Variants of an antibody Fv directed at a GCN5-related N-acetyltransferase

The target was a GCN5-related N-acetyltransferase from Hyphomicrobiales.

Target sequence: MTDFQWVEKLAPEQYSEFHEFYSKEWWTSERTLDDVTHMLAHCDLLLFCLDAESRIAGFARVLTDFTFKAMVFDVIVSEKHRGQGLGQALVERILNQEKLKRVKSFELYCPERLVPFYEKLGFVKGTSSLLFNQR

Starting Fv, numbered sequentially along each chain (H: heavy, L: light; target residues carry no prefix): VH: QVQLVQSGAEVKKPGASVKVSCKASGYTFTSYNIHWVRQAPGQGLEWMGYIGGYSGYTKYHQNFKDRVTMTRDTSISTAYMELSRLRSDDTAVYYCARFILLGGIPIGFGYWGQGTTVTVSS VL: DIVMSQSPSSLSASVGDRVTITCKSSQSLNSDRSDNAILAWYQQKPGKSPKLLIYWASNRASGVPDRFSGSGSGTDFTLTISSLQPEDFATYYCQQFLRGRTFGQGTKLEIK

A model of the two together, with the target as the first chain:
Amino acid sequence: MTDFQWVEKLAPEQYSEFHEFYSKEWWTSERTLDDVTHMLAHCDLLLFCLDAESRIAGFARVLTDFTFKAMVFDVIVSEKHRGQGLGQALVERILNQEKLKRVKSFELYCPERLVPFYEKLGFVKGTSSLLFNQR
Amino acid sequence: QVQLVQSGAEVKKPGASVKVSCKASGYTFTSYNIHWVRQAPGQGLEWMGYIGGYSGYTKYHQNFKDRVTMTRDTSISTAYMELSRLRSDDTAVYYCARFILLGGIPIGFGYWGQGTTVTVSS
Amino acid sequence: DIVMSQSPSSLSASVGDRVTITCKSSQSLNSDRSDNAILAWYQQKPGKSPKLLIYWASNRASGVPDRFSGSGSGTDFTLTISSLQPEDFATYYCQQFLRGRTFGQGTKLEIK
């Protein structure tokens, strides 16, 4: 049986392992260790899933005002552990966080292919435009 | 304007090492990776690895892992690539390059150095 | 590594022609976590560094003329130049960046 541990913090000696896990995704592949470390220090909620060997198997992060909105970013499951429902578990644990009980809306960006997945978790497709001011 | 300016051409004997520099300007050097890509005469492009601008974190392609060392000097915004135990098939133009990001997401190598020709011959 | 194969290796064409260059990957370049294929096209003239033309398979980079277009998904991709200009004679490379960074071997476009 596969045991998973769920934690909200990593020890500093795990940051390099996290960066290797995190930067394997195509959209994160150019994010530096220093920027990732800075990101981890400034998210309002972090969620990590560790496997039986205490290696990072899953991750998600949240930015929120704790009242009106929580933005969910970077729902990532390691390639080794895909197909075991960890993506759903990450999102469900965020939605059920006691710290976020006052939040009126949970929001995220996803590709079209993943819309059915998030709809099963209670998300509804929005209509707003996304605009960038690129620095 | 983002610019990457590389050191001049090198001629080396087999077994030697070469160190190529890449000076960056026009952006925050410490916020981006610098990649190294080489091109043998008449051949295509071969990715060698990258170095993070602040931390100096490196990732090397397996073909170069045992011979390549990438370093940087943040005080002069310069990245370095050193290739050791040179062979004649290391003769190539060596480029440094940086990705363009859109919304924090990579789109491709938008900035390239002018290239440094390294010739390895007896 | 994901292997990238281009065809043809070279071709000759005249100013004003429409040309098509293809690129095939050993694995799908569509991530289940993206709407776009994770592929770029570059132009390289002799003695010069590459120039980014197309990103995410079909998006023109800033400053690239409308005659350049990219299409395709999965493992099969096409760069099209709709009406060749004299400055378009160069070598063209595709590149995947879904997993690692791998370039095609190049396609040399020569004037007839």

All structures were modeled, and the effects on binding are predictions that have not been checked by experiment.

The first mutant, with histidine in place of L:Ile38 in CDR-L1, was expected to reduce affinity relative to the starting design. Both side chains lay against the target's Trp26, but L:Trp56 lost contact with that ring, and H:Leu101 lost its backbone hydrogen bond to Gln134. A new bond from L:Asp35 to the Arg113 backbone apparently did not compensate. The starting design remained the parent, meaning the best design so far and the basis for each comparison.

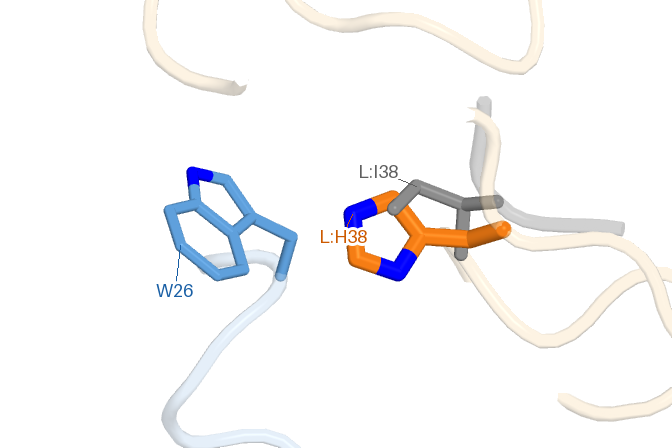
Histidine in place of L:Ile38 beside Trp26, with the old side chain gray, the new one orange and the target blue. The close-ups each come from a single predicted structure, whose polar contacts are dashed; some don't hold up in repeat predictions, and the text doesn't count them.

Isoleucine in place of L:Asp35, also in CDR-L1, was computed to be unfavorable and was discarded. The aspartate had touched Pro111 and Glu112 and hydrogen-bonded to the Glu112 backbone, whereas isoleucine rested on Trp26. L:Ser34 and L:Trp56 left that ring, and the salt bridge from L:Arg99 to Glu79 broke. Hydrophobic contact seemed a poor substitute for a polar anchor.

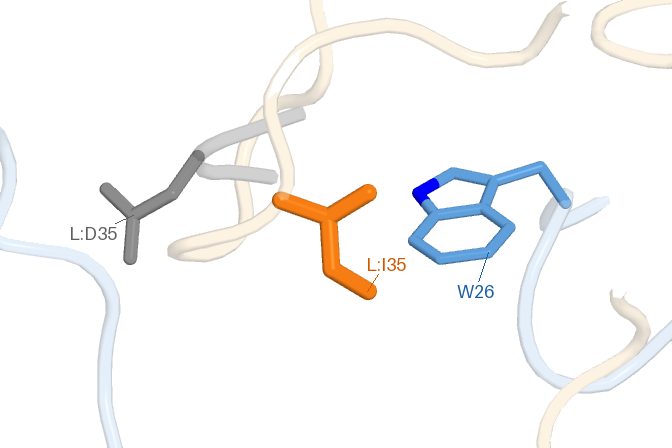
Isoleucine in place of L:Asp35 near Trp26, with the parent superimposed on the new pose.

A mutant combining methionine in place of H:Tyr57, asparagine in place of H:Phe99 and tyrosine in place of L:Ser31 was expected to reduce affinity greatly. In CDR-H2, methionine kept the contact with His19 and added Glu20. In CDR-H3, asparagine stayed against Glu30 and gained a hydrogen bond to it. In CDR-L1, tyrosine reached Trp26, Trp27 and Pro111, where serine had only grazed Trp26. Contacts were lost elsewhere, including the bond from the H:Ser55 backbone to Asp34. No single mutation could be blamed, and none was kept.

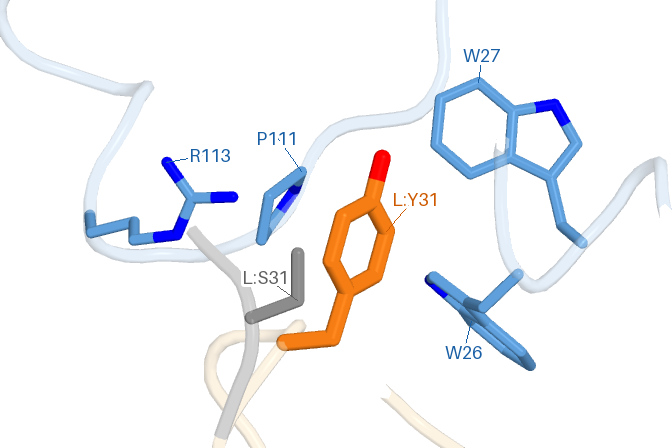
Tyrosine in place of L:Ser31 among Trp26, Trp27, Pro111 and Arg113, with the parent superimposed on the new pose.

With isoleucine in place of L:Leu98 in CDR-L3, predicted affinity was essentially unchanged. Both isomers met Trp26, suggesting that either aliphatic shape could serve, and leucine stayed.

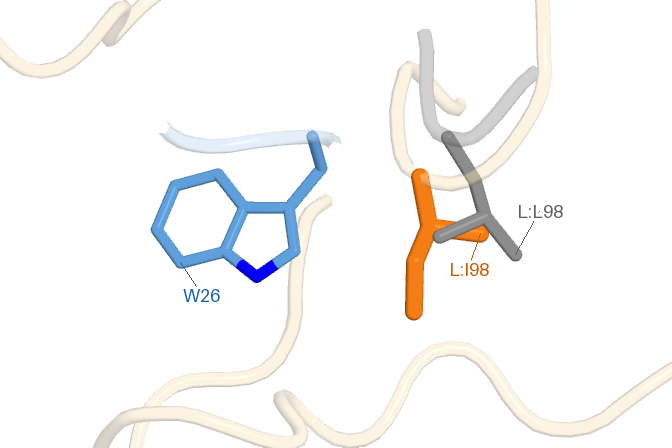
Isoleucine in place of L:Leu98 beside Trp26.

Tryptophan in place of H:Tyr32 in CDR-H1 was computed to be neutral and was not adopted. Neither ring did more than brush Thr32, so the larger one probably had little to grip. The loss of a backbone hydrogen bond from H:Gly103 to Gln134 carried no evident cost.

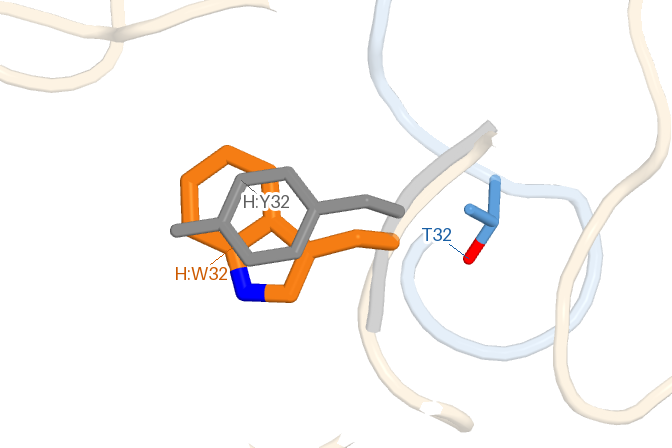
Tryptophan in place of H:Tyr32 near Thr32.

Aspartate in place of H:Ser55 in CDR-H2 made little difference to expected affinity. Serine had bonded to Asp34 through its own backbone, while aspartate bonded to the backbone of Leu33 and Asp34 and leaned on Leu33. The two ways of holding this helix appeared equivalent, and the parent was retained.

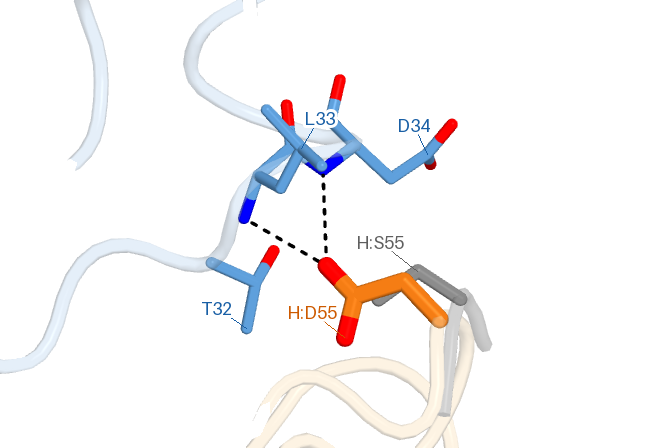
Aspartate in place of H:Ser55 with Thr32, Leu33 and Asp34.

Isoleucine in place of L:Ser34 in CDR-L1 was expected to enhance affinity. Like serine, it contacted Trp26, but its larger nonpolar surface probably suited the indole ring better. Trp26 also gained a contact with H:Pro106 and a hydrogen bond with L:Ser31, while H:Ser55 met Leu33. This mutant became the parent.

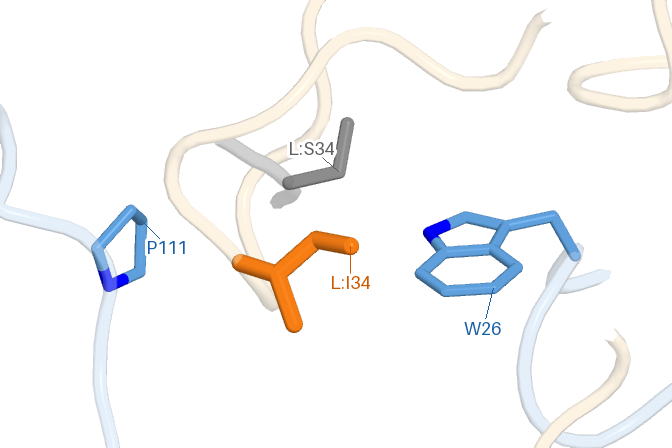
Isoleucine in place of L:Ser34 with Trp26 and Pro111.

Aspartate in place of H:Pro106 in CDR-H3 was computed to be unfavorable. Proline had nestled against Trp26, Trp27 and Glu30. Aspartate gave up both tryptophans and set a negative charge beside Glu30, and H:Leu101 lost its hold on Glu30 and Gln134. Charge repulsion and lost packing were both plausible causes, and proline was kept.

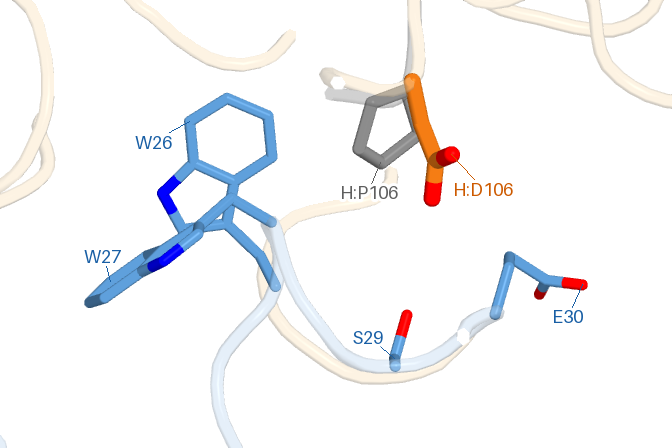
Aspartate in place of H:Pro106 among Trp26, Trp27, Ser29 and Glu30.

For phenylalanine in place of L:Ile38, a large reduction in affinity was expected, and the mutation was dropped. Isoleucine had lain against Trp26, but the mutant could not be placed reliably on the target, so its contacts offered no explanation. Together with the histidine result, this suggested that the position accommodated rings poorly.

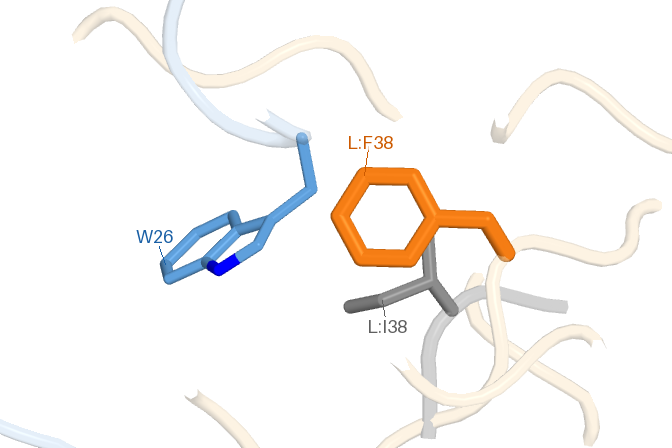
Phenylalanine in place of L:Ile38, shown with Trp26.

Tyrosine in place of H:Asn33 in CDR-H1 was computed to be favorable. Asparagine had offered a hydrogen bond to Glu30. Tyrosine instead stretched along the target loop at Glu30, Arg31 and Thr32 and hydrogen-bonded to His19 and the Arg31 backbone. Nearby, H:Tyr54 exchanged packing against Asp34 for a backbone hydrogen bond. The pairing of a broad ring with a polar tip likely explained the gain, and the mutation joined L:Ile34 in the parent.

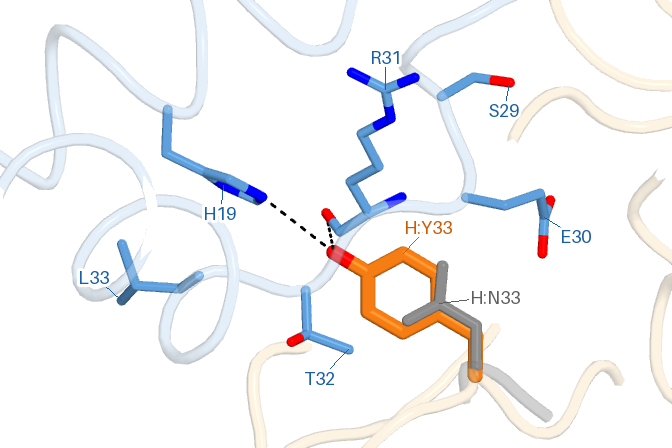
Tyrosine in place of H:Asn33 with His19 and the segment from Ser29 to Leu33.

Tryptophan in place of the new H:Tyr33 was expected to reduce affinity. It covered the same loop, touched His19 and bonded to the Ser29 backbone, but lacked the hydrogen bonds to His19 and Arg31. Those bonds appeared to matter more than ring size, so tyrosine stayed.

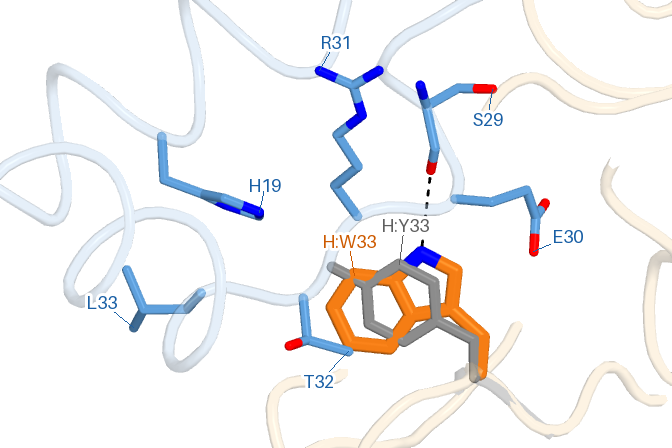
Tryptophan in place of H:Tyr33 with His19 and the segment from Ser29 to Leu33.

Leucine in place of L:Asn30 in CDR-L1 left computed affinity about the same. Neither residue engaged the target consistently, which probably accounted for the indifference, and the parent was unchanged.

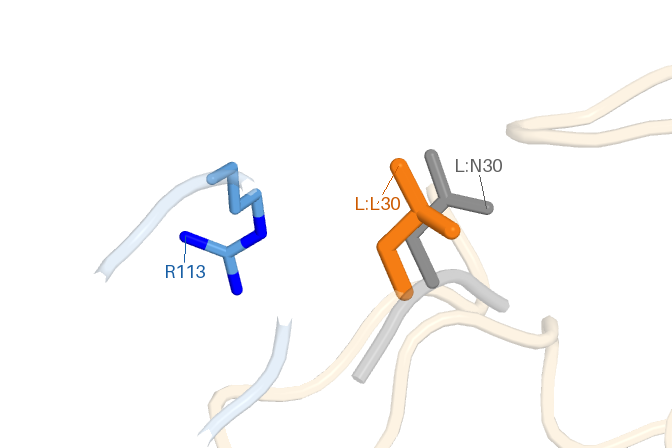
Leucine in place of L:Asn30, shown with Arg113.

A mutant with leucine in place of L:Ile34 was predicted to bind about as well as the parent. Leucine preserved the contact with Trp26, implying that the advantage over serine lay in nonpolar bulk more than in branching pattern. Isoleucine was retained.

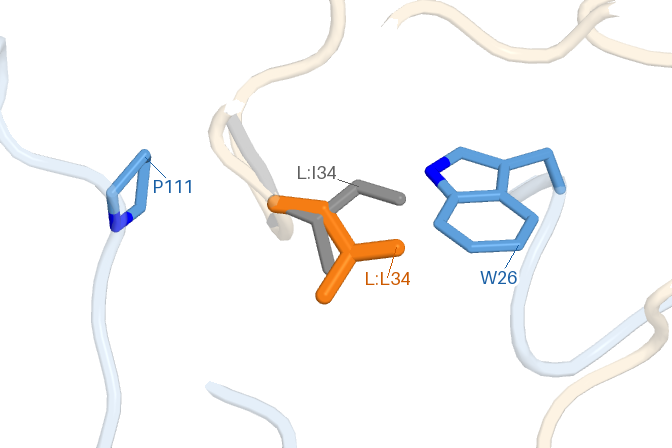
Leucine in place of L:Ile34 with Trp26 and Pro111.

Together, arginine in place of H:Gly104, methionine in place of H:Ile105 and leucine in place of L:Asn30 were expected to enhance affinity. In CDR-H3, arginine kept glycine's backbone hydrogen bond to Arg31, and methionine lay against Trp26 and Trp27 as isoleucine had. The leucine only skimmed Arg113, while L:Trp56 came into contact with Trp26. Because the leucine alone had been neutral, the heavy-chain pair was the likelier source of the gain, but the largely unchanged contacts did not settle the matter. All three mutations passed into the parent.

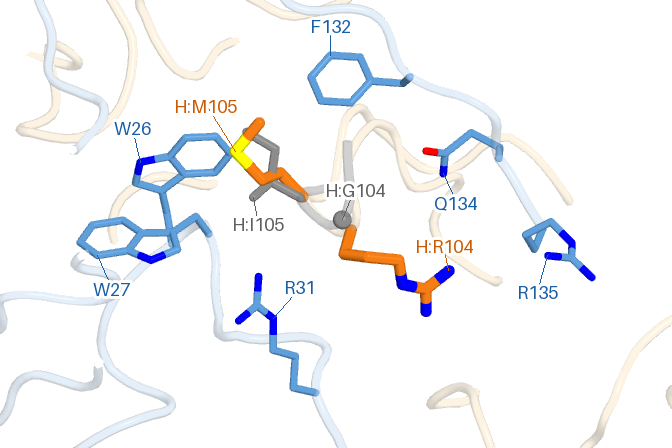
Arginine in place of H:Gly104 and methionine in place of H:Ile105 with Trp26, Trp27, Arg31, Phe132, Gln134 and Arg135.

The combination of glutamate in place of L:Asp35, glutamine in place of L:Arg99 and serine in place of L:Arg101 was computed to be neutral and was not carried forward. Glutamate preserved the bond to the Glu112 backbone while shifting its packing from Pro111 to Glu112. In CDR-L3, the replacements made no lasting contact, forfeiting the salt bridge from L:Arg99 to Glu79 and the links from L:Arg101 to Ser29 and Glu30. Either these interactions contributed little, or the mutations offset one another.

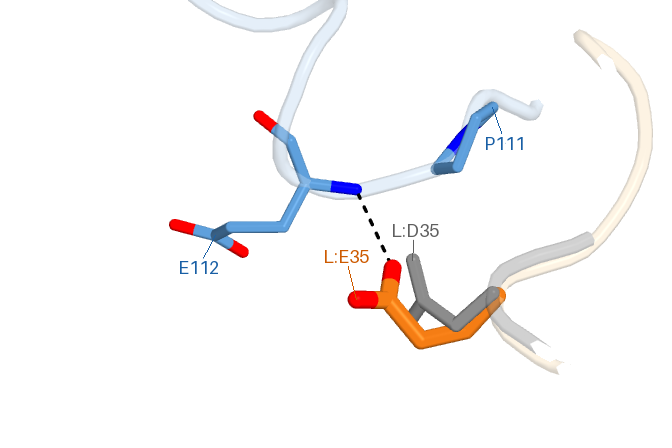
Glutamate in place of L:Asp35 beside Pro111 and Glu112.

Lysine in place of L:Arg99 had no appreciable effect on expected affinity. It retained the positive charge and the salt bridge to Glu79, consistent with a conservative exchange, and arginine was kept.

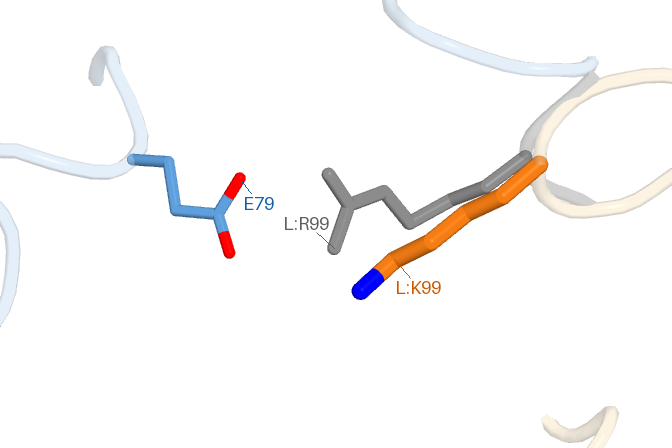
Lysine in place of L:Arg99 beside Glu79.

The best design overall carried H:Tyr33, H:Arg104, H:Met105, L:Leu30 and L:Ile34. It was computed to be far more favorable than the starting Fv, and its interface was predicted with confidence.

Its sequence was: VH: QVQLVQSGAEVKKPGASVKVSCKASGYTFTSYYIHWVRQAPGQGLEWMGYIGGYSGYTKYHQNFKDRVTMTRDTSISTAYMELSRLRSDDTAVYYCARFILLGRMPIGFGYWGQGTTVTVSS VL: DIVMSQSPSSLSASVGDRVTITCKSSQSLLSDRIDNAILAWYQQKPGKSPKLLIYWASNRASGVPDRFSGSGSGTDFTLTISSLQPEDFATYYCQQFLRGRTFGQGTKLEIK

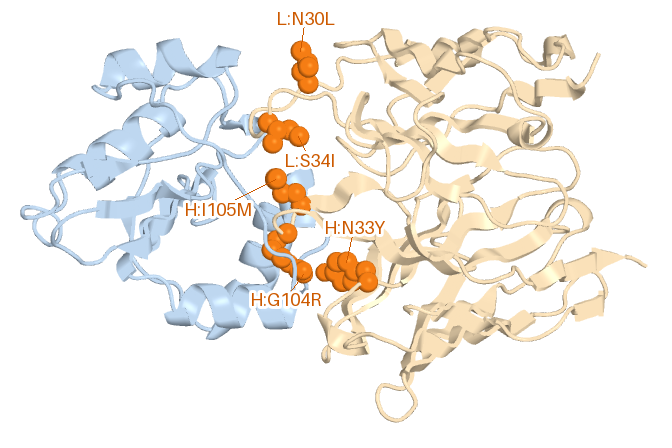
The whole final complex, with the target pale blue, the binder pale orange and the side chains that differ from the start as orange spheres.

The predictions favored a largely nonpolar enclosure for the target's Trp26 and Trp27. It comprised isoleucine or leucine at L:34 and L:98, isoleucine at L:38 and tryptophan at L:56 around Trp26, with H:Met105 and H:Pro106 spanning both rings. The methionine was supported only in combination with H:Arg104 and L:Leu30. Along the adjoining loop from Glu30 to Thr32, the preferred residue at H:33 was tyrosine, which supplied both packing and hydrogen bonds. Heavy-chain backbone bonds to Arg31, Asp34 and Gln134 also held the modeled interface, and L:35 appeared to need a side chain able to bond to the Glu112 backbone.

The predictions argued against rings at L:38, isoleucine at L:35, tryptophan at H:33 and an acidic residue at H:106 beside Glu30, as well as the combination of H:Met57, H:Asn99 and L:Tyr31. They were largely indifferent to the substitutions tried at H:32, H:55 and the CDR-L3 arginines, so a modeled hydrogen bond or salt bridge did not by itself mark a residue as essential.